A phenylalanine on a target loop, with an aspartate next to it, was the most distinctive residue of this binding site. The target was a carboxypeptidase-like regulatory domain-containing protein from Flavobacteriaceae, possibly a single domain of it, and the binder was a helical minibinder of 69 residues. All complexes were modeled, and the outcomes were predicted from those models rather than measured.

Target sequence: MKHLIYIILICFCIQLNGQNGNDIKDFTIKLTLIEKNSNNLLAGSIIEIFSGQTRIKTDVSDFDGISFFYLNPKNIIDNKILLKIHGLKCKILEKEFTINNDLNTKIYLEYGETEYTHPKQISEMYKKLNIKPEPSYCGYEK

Starting binder: DFEELDFMADKLLQQVEAFDDPSKEPQRKRLIQKIQELKQMMKDPDSISEEMAQALLSKLEKEYKRLQQ

Here is the predicted structure of the unmutated complex.
Amino acid sequence: MKHLIYIILICFCIQLNGQNGNDIKDFTIKLTLIEKNSNNLLAGSIIEIFSGQTRIKTDVSDFDGISFFYLNPKNIIDNKILLKIHGLKCKILEKEFTINNDLNTKIYLEYGETEYTHPKQISEMYKKLNIKPEPSYCGYEK
Amino acid sequence: DFEELDFMADKLLQQVEAFDDPSKEPQRKRLIQKIQELKQMMKDPDSISEEMAQALLSKLEKEYKRLQQ
Repeated sequence: MKHLIYIILICFCIQLNGQNGNDIKDFTIKLTLIEKNSNNLLAGSIIEIFSGQTRIKTDVSDFDGISFFYLNPKNIIDNKILLKIHGLKCKILEKEFTINNDLNTKIYLEYGETEYTHPKQISEMYKKLNIKPEPSYCGYEK
Repeated sequence: DFEELDFMADKLLQQVEAFDDPSKEPQRKRLIQKIQELKQMMKDPDSISEEMAQALLSKLEKEYKRLQQ
């Protein structure tokens, strides 16, 4: 009786492990970037995503201020990420998140009076991070 | 080059304006507004860089592709 039960459970676990135990789904991350005083949606902002000392992803917000991307949990140390966000005319924002599931949140930045990101600095960041515009349309994801 | 980007934005605007699907009219109107806003931003170099403008235009083109689905 016990041996038959164990054999059945072991076989079932082997089949399930091939489907579940090694397949970790990416986290879906949606950030909405907003200037806190004006409520302006911050289009074209550069988002750097770090885990530990490693930049694991870079993204750019759209005209709704939305940055939408996937993170592989295998690249995340201790379920923590650091966002470093460069918004035009904004102070640089650094914010840490604990990530153990999908994230959908608003991120508030501040316009700066003396220290803020200028258009030339944004252009330099695009080049430094090797952020290239996608072709007009190619139909392929990368 | 803002002149080339403005030309490309105009071409996208013409395509979106000609798009005829009543069920998606709110999304179409919003997309038109975004394209027009980008064109206004490109008139002032202190409002946007060329790299930022090209990135935003690329995202608007992708949004139009989704609208067609």

At the start, binder helices 2 and 3 both met that phenylalanine, target Phe63, and helix 3 also ran past target Tyr126 and Pro133. Each variant was made from and compared with the template, the best design up to that point.

## Variant 1: position 30

The substitution p.Arg30Tyr was expected to reduce affinity. Binder Arg30, on helix 2, had formed a salt bridge with target Asp64, which a neutral tyrosine cannot do. The variant could not be placed reliably on the target, so the lost charge pair was only a likely cause.

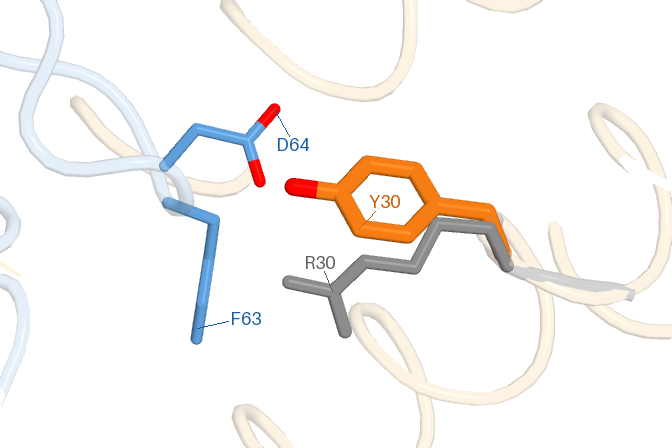
The p.Arg30Tyr site, with the old side chain in gray, the new one in orange, and target Phe63 and Asp64 in blue. Here and below, any dashes link polar atoms that lie close in one sampled model; some don't hold up in repeat predictions, and the text doesn't count them.

## Variant 2: position 56

On helix 3, p.Leu56Asn was expected to reduce affinity sharply. The leucine had rested against target Ala43, Gly44, Asp62 and Phe63. No dependable binding mode emerged with asparagine, whose polar amide probably suited this largely nonpolar contact poorly.

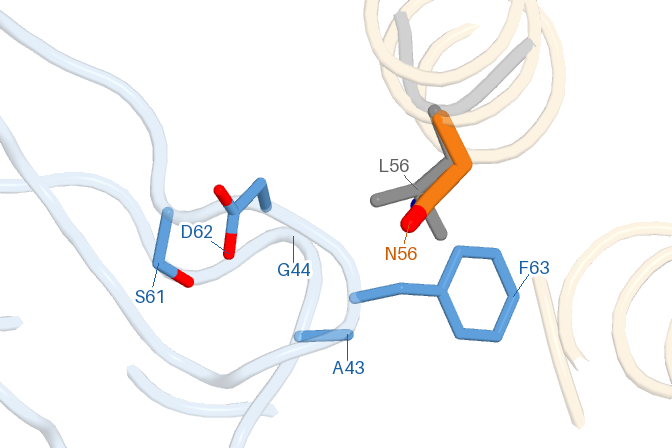
p.Leu56Asn among target Ala43, Gly44, Asp62 and Phe63.

## Variant 3: position 54

With p.Gln54Met, affinity was expected to stay about the same, and the template was kept. Both side chains reached from helix 3 to target Pro133, suggesting that this contact gained little from extra hydrophobicity. Binder Ser58 lost its hydrogen bond to the backbone of target Glu134, and binder Glu61 lost contact with target Ser136.

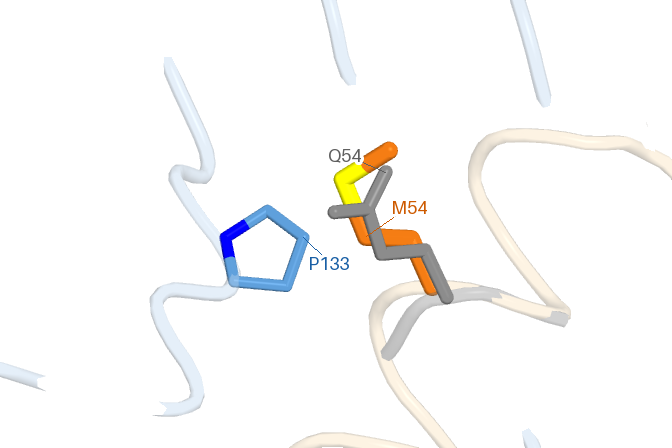
p.Gln54Met beside target Pro133.

## Variant 4: positions 43, 54 and 65

The combination p.Lys43Ala/p.Gln54Glu/p.Lys65Ala was expected to leave affinity essentially unchanged and was not adopted. Binder position 43 had no lasting target contact in either form, Glu54 still met target Pro133, and Ala65 only grazed target Cys138. Binder Ser49 gained a contact with target Ser123, with no evident net benefit.

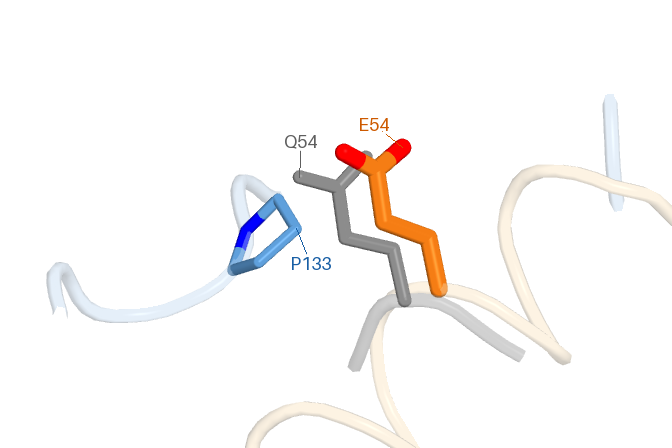
p.Gln54Glu beside target Pro133.

## Variant 5: positions 46, 55 and 62

Together, p.Asp46Ser/p.Ala55Phe/p.Lys62Glu were expected to reduce affinity. In the template, the loop residue Asp46 had only brushed the target, Ala55 had lain against target Tyr126, and Lys62 had paired with target Glu134. The variant's placement was uncertain. Crowding by phenylalanine and repulsion between the glutamates were both plausible, but could not be told apart.

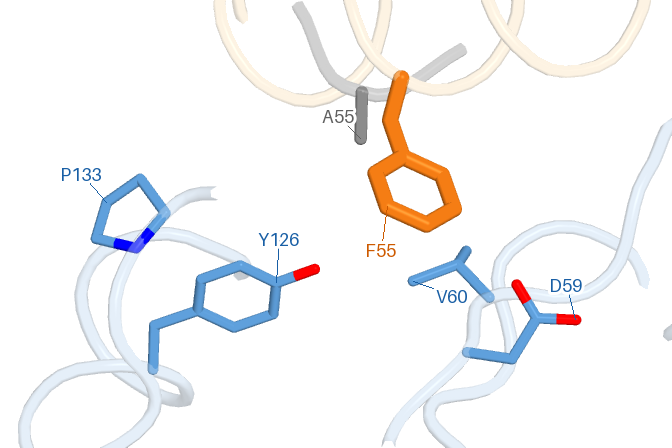
p.Ala55Phe with target Asp59, Val60, Tyr126 and Pro133.

## Variant 6: position 38

A large reduction in affinity was expected from p.Leu38Lys. Leu38, on binder helix 2, had been one of the side chains around target Phe63. Modeling gave no trustworthy complex with lysine, perhaps because a charged group would have to shed water to occupy that position.

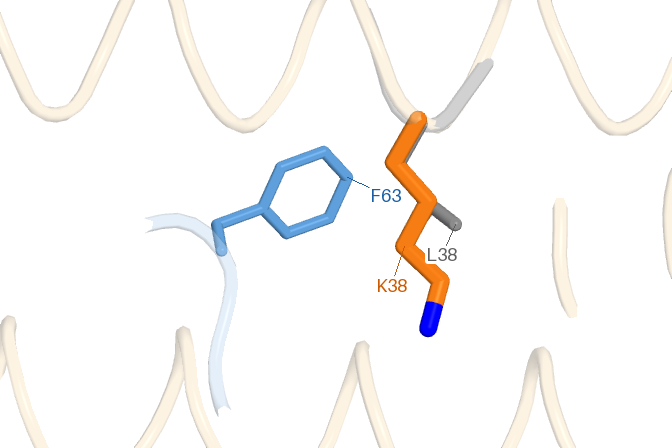
p.Leu38Lys next to target Phe63.

## Variant 7: position 61

The substitution p.Glu61Leu was expected to make little difference to affinity, so the template stood. The glutamate on helix 3 had touched target Ser136, whereas leucine made no persistent target contact. That contact therefore appeared dispensable.

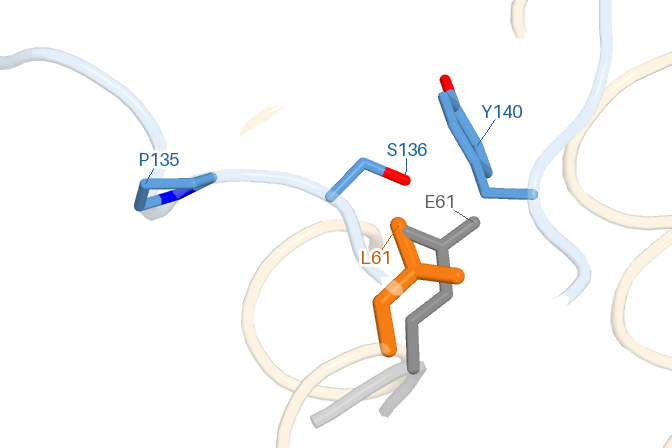
p.Glu61Leu with target Pro135, Ser136 and Tyr140.

## Variant 8: position 55

On helix 3, p.Ala55Val was expected to enhance affinity, and this variant became the template. Valine kept alanine's contact with target Tyr126 and also reached target Pro133, so its extra methyl groups probably filled space between those rings. Elsewhere, binder Lys59 gained a salt bridge with target Glu134, while binder Glu61 no longer rested on target Ser136.

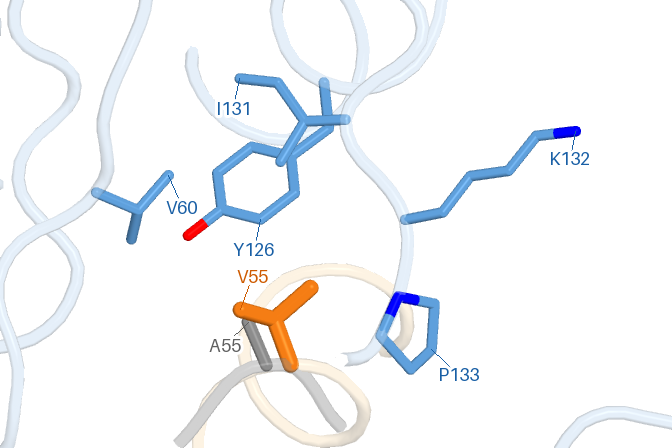
p.Ala55Val among target Val60, Tyr126, Ile131 and Pro133.

## Variant 9: positions 56, 59 and 60

Affinity was expected to hold roughly steady with p.Leu56Phe/p.Lys59Arg/p.Leu60Thr, which was not carried forward. Binder Phe56 covered much the same patch as leucine. Binder Arg59 kept the hydrogen bond to the backbone of target Val60 and the salt bridge with target Glu134, and added one with target Asp59. Binder Thr60, however, gave up leucine's contact with target Phe63. The binder shifted, and gains and losses may have canceled.

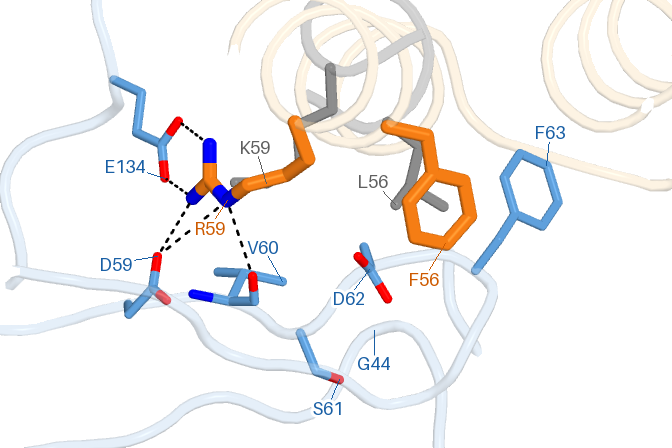
p.Leu56Phe/p.Lys59Arg with target Gly44, Asp59, Val60, Phe63 and Glu134.

## Variant 10: positions 34, 37 and 55

The set p.Lys34Tyr/p.Glu37Trp/p.Val55Met was expected to reduce affinity greatly. Binder Lys34 and Glu37 had both lain against target Phe63, with Lys34 also pairing with target Asp64, and binder Val55 had met target Tyr126 and Pro133. No convincing arrangement was found for the variant. Added bulk or the lost charge could have been responsible, and no single substitution could be blamed.

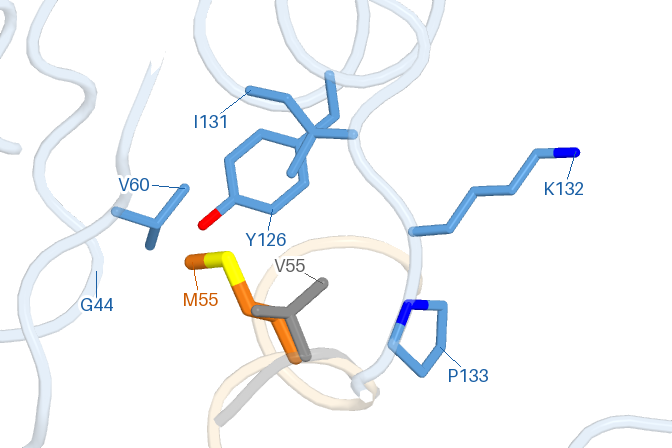
p.Val55Met among target Val60, Tyr126, Ile131 and Pro133.

## Variant 11: positions 30, 59 and 60

For p.Arg30Lys/p.Lys59Ile/p.Leu60Phe, the expectation was much reduced affinity. Binder Arg30 had paired with target Asp64, Lys59 had bonded to the backbone of target Val60 and to target Glu134, and Leu60 had touched target Phe63. Isoleucine cannot make lysine's polar interactions, and phenylalanine may have crowded the target ring, but the model was too uncertain to assign a cause.

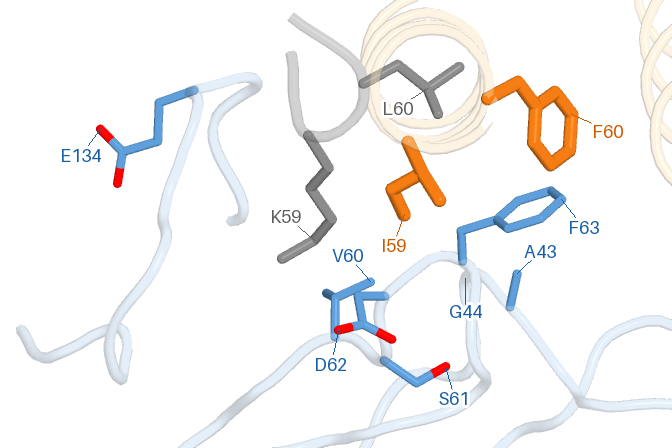
p.Lys59Ile/p.Leu60Phe with target Val60, Asp62, Phe63 and Glu134.

## Variant 12: position 38

Shortening the side chain with p.Leu38Ala was expected to reduce affinity. Alanine still touched target Phe63, but the binder moved, separating its Glu51 from target Lys127 and its Met52 from target Tyr126 while forming some new contacts. Along with the lysine result, this suggested that position 38 needed both size and nonpolar character.

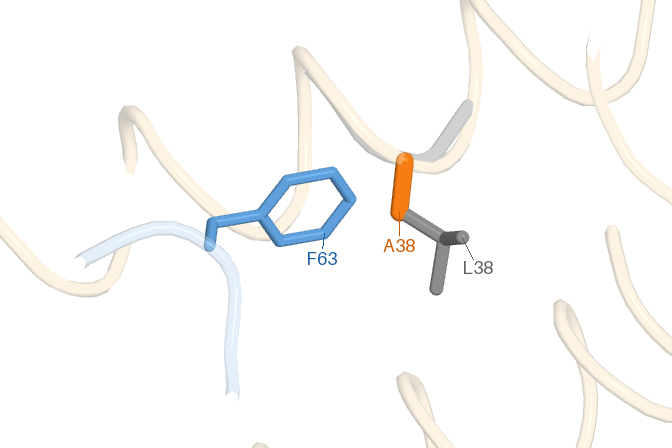
p.Leu38Ala next to target Phe63.

## Variant 13: position 52

The substitution p.Met52Glu was expected to reduce affinity severely. Met52, on binder helix 3, had nestled among target Gly44, Leu88, Ile122 and Tyr126. The variant had no well-defined position on the target, consistent with the cost of burying a carboxylate in a hydrophobic patch.

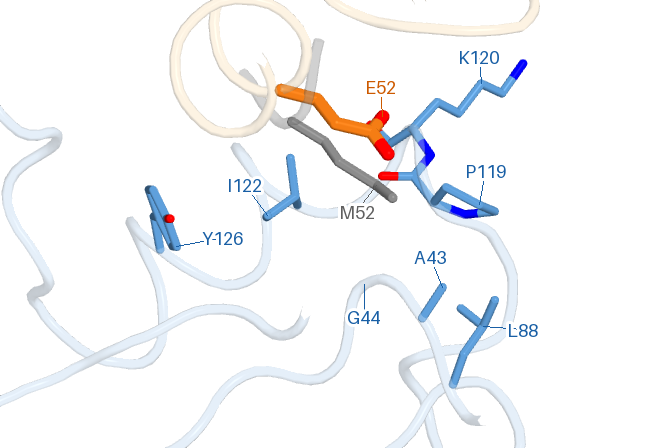
p.Met52Glu among target Gly44, Leu88, Ile122 and Tyr126.

## Variant 14: leucine at position 34

On helix 2, p.Lys34Leu was expected to reduce affinity by a wide margin. Leucine preserved the contact with target Phe63 but not the salt bridge with target Asp64. The binder also shifted, and its Glu51 lost polar interactions with target Ser123 and Lys127. Nonpolar contact alone seemed insufficient at position 34.

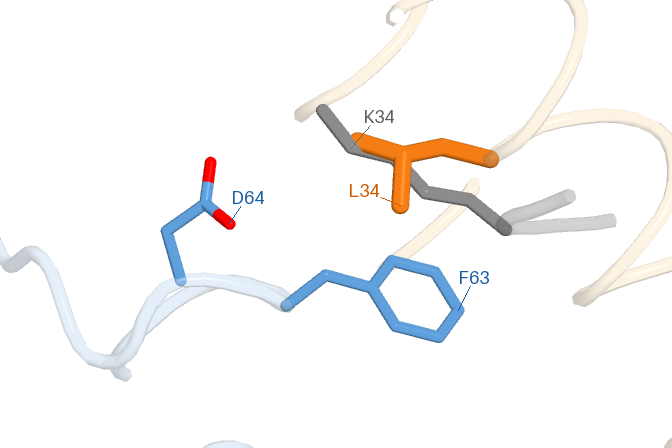
p.Lys34Leu with target Phe63 and Asp64.

## Variant 15: serine at position 34

With p.Lys34Ser, a steep reduction in affinity was expected. Serine made no salt bridge with target Asp64 and scarcely reached target Phe63, and the binder again moved. A short polar side chain apparently replaced neither lysine's charge nor its long hydrocarbon stem.

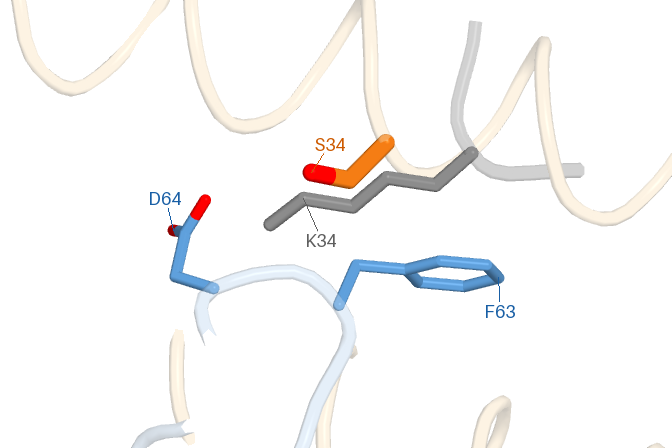
p.Lys34Ser with target Phe63 and Asp64.

## Variant 16: positions 41, 54 and 64

The combination p.Met41Glu/p.Gln54Glu/p.Tyr64Phe was expected to reduce affinity. In a shifted complex, binder position 41 lost contact with target Phe63, and position 54 left target Pro133 to skim target Ser136. Binder position 64 had no stable target contact before or after. Since Glu54 had been tolerated in variant 4, the loss of Met41 was a reasonable suspect, though it was never tested alone.

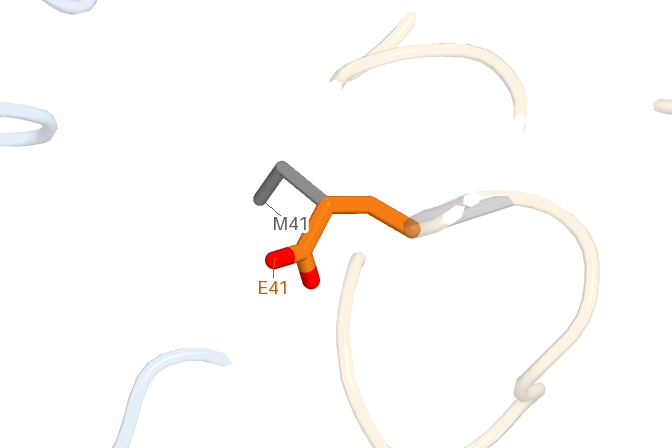
The p.Met41Glu site, with no target residue near enough to be drawn.

## Variant 17: positions 6, 29 and 40

Together, p.Asp6Leu/p.Lys29Gln/p.Gln40Arg were expected to enhance affinity, and all three entered the template. Position 6 on helix 1 and positions 29 and 40 on helix 2 had no sustained target contact in either form. Binder Ser49 gained contact with target Ile122, binder Lys59 switched its salt bridge from target Glu134 to target Asp59, and binder Glu51 parted from target Lys127. These changes did not clearly explain the gain, and no one substitution could be credited.

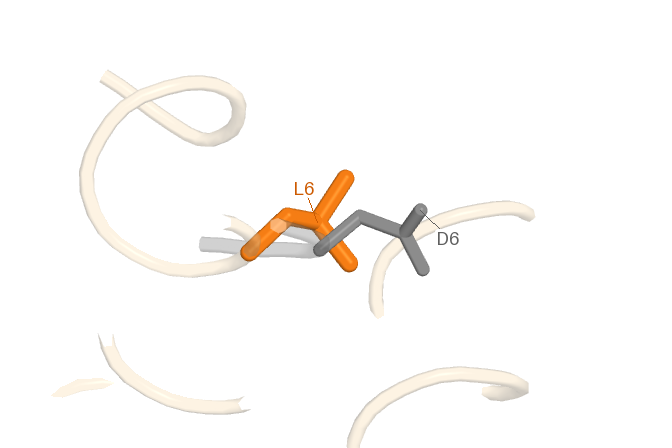
The p.Asp6Leu site, with no target residue close enough to appear.

## Variant 18: tryptophan at position 34

The substitution p.Lys34Trp was expected to reduce affinity strongly. Tryptophan lay against both target Phe63 and Asp64 but could not form lysine's salt bridge. Aliphatic, small polar and aromatic replacements had all fared badly here, pointing to the missing positive charge as the shared cause.

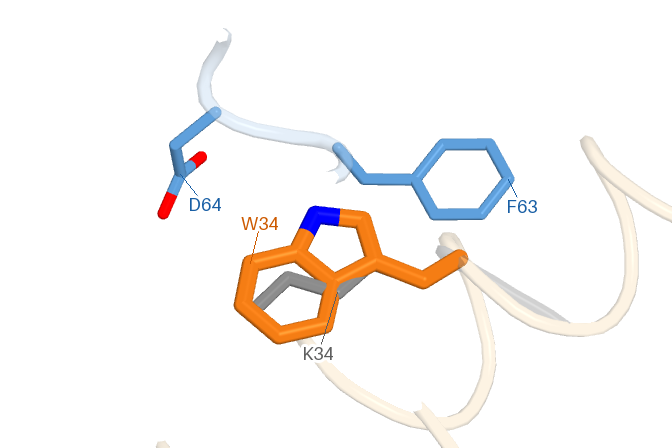
p.Lys34Trp with target Phe63 and Asp64.

## Variant 19: position 61

On helix 3, p.Glu61Asp was expected to reduce affinity greatly. Both acids only grazed target Ser136. Binder Lys59 lost its salt bridge with target Asp59, while binder Leu56 gained contact with target Ala43 and Gly44, which hardly explained so large an effect. Aspartate favors helices less than either glutamate or the leucine tolerated earlier, so a less stable helix was one possibility.

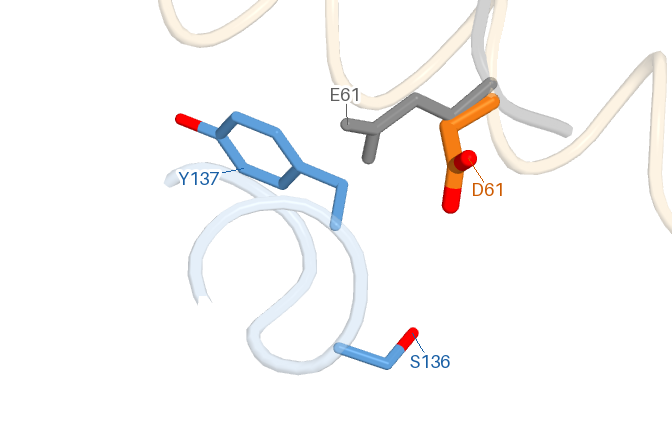
p.Glu61Asp with target Ser136 and Tyr137.

## The resulting design

The best design was variant 17, which carried p.Asp6Leu/p.Lys29Gln/p.Gln40Arg/p.Ala55Val. Together these substitutions were expected to enhance affinity greatly over the starting binder, and the interface was modeled with confidence.

Final binder: DFEELLFMADKLLQQVEAFDDPSKEPQRQRLIQKIQELKRMMKDPDSISEEMAQVLLSKLEKEYKRLQQ

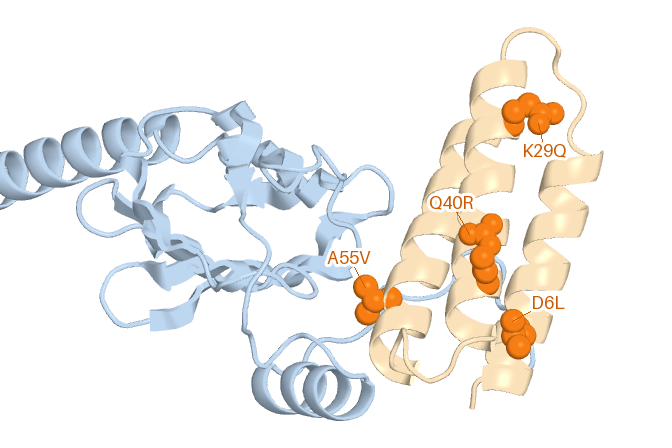
The whole final complex, with the target in pale blue, the binder in pale orange and the side chains that differ from the start as orange spheres.

## What the predictions favored

The predictions favored nonpolar side chains around target Phe63, most clearly binder Leu38 and Leu56, with less direct support for Met41 and Leu60. They also favored positive charge facing target Asp64, supplied by binder Arg30 and especially Lys34, which both touched the ring and paired with the acid.

On helix 3, the preferred arrangement placed hydrophobic Met52 against target Leu88, Ile122 and Tyr126, and compact Val55 against target Val60, Tyr126 and Pro133. A long basic side chain at binder position 59 appeared to suit the backbone of target Val60 and the nearby acids, although it was only varied in combinations. Binder position 54 was more permissive, and the salt bridge to target Lys127 was not essential.

The substitutions to avoid, by predicted affinity, were those that removed the charge at binder position 30 or 34, put polar or charged groups at 38, 52 or 56, shrank Leu38, or placed aspartate at 61. Residues larger than valine at position 55 remained doubtful, having appeared only in combinations expected to reduce affinity.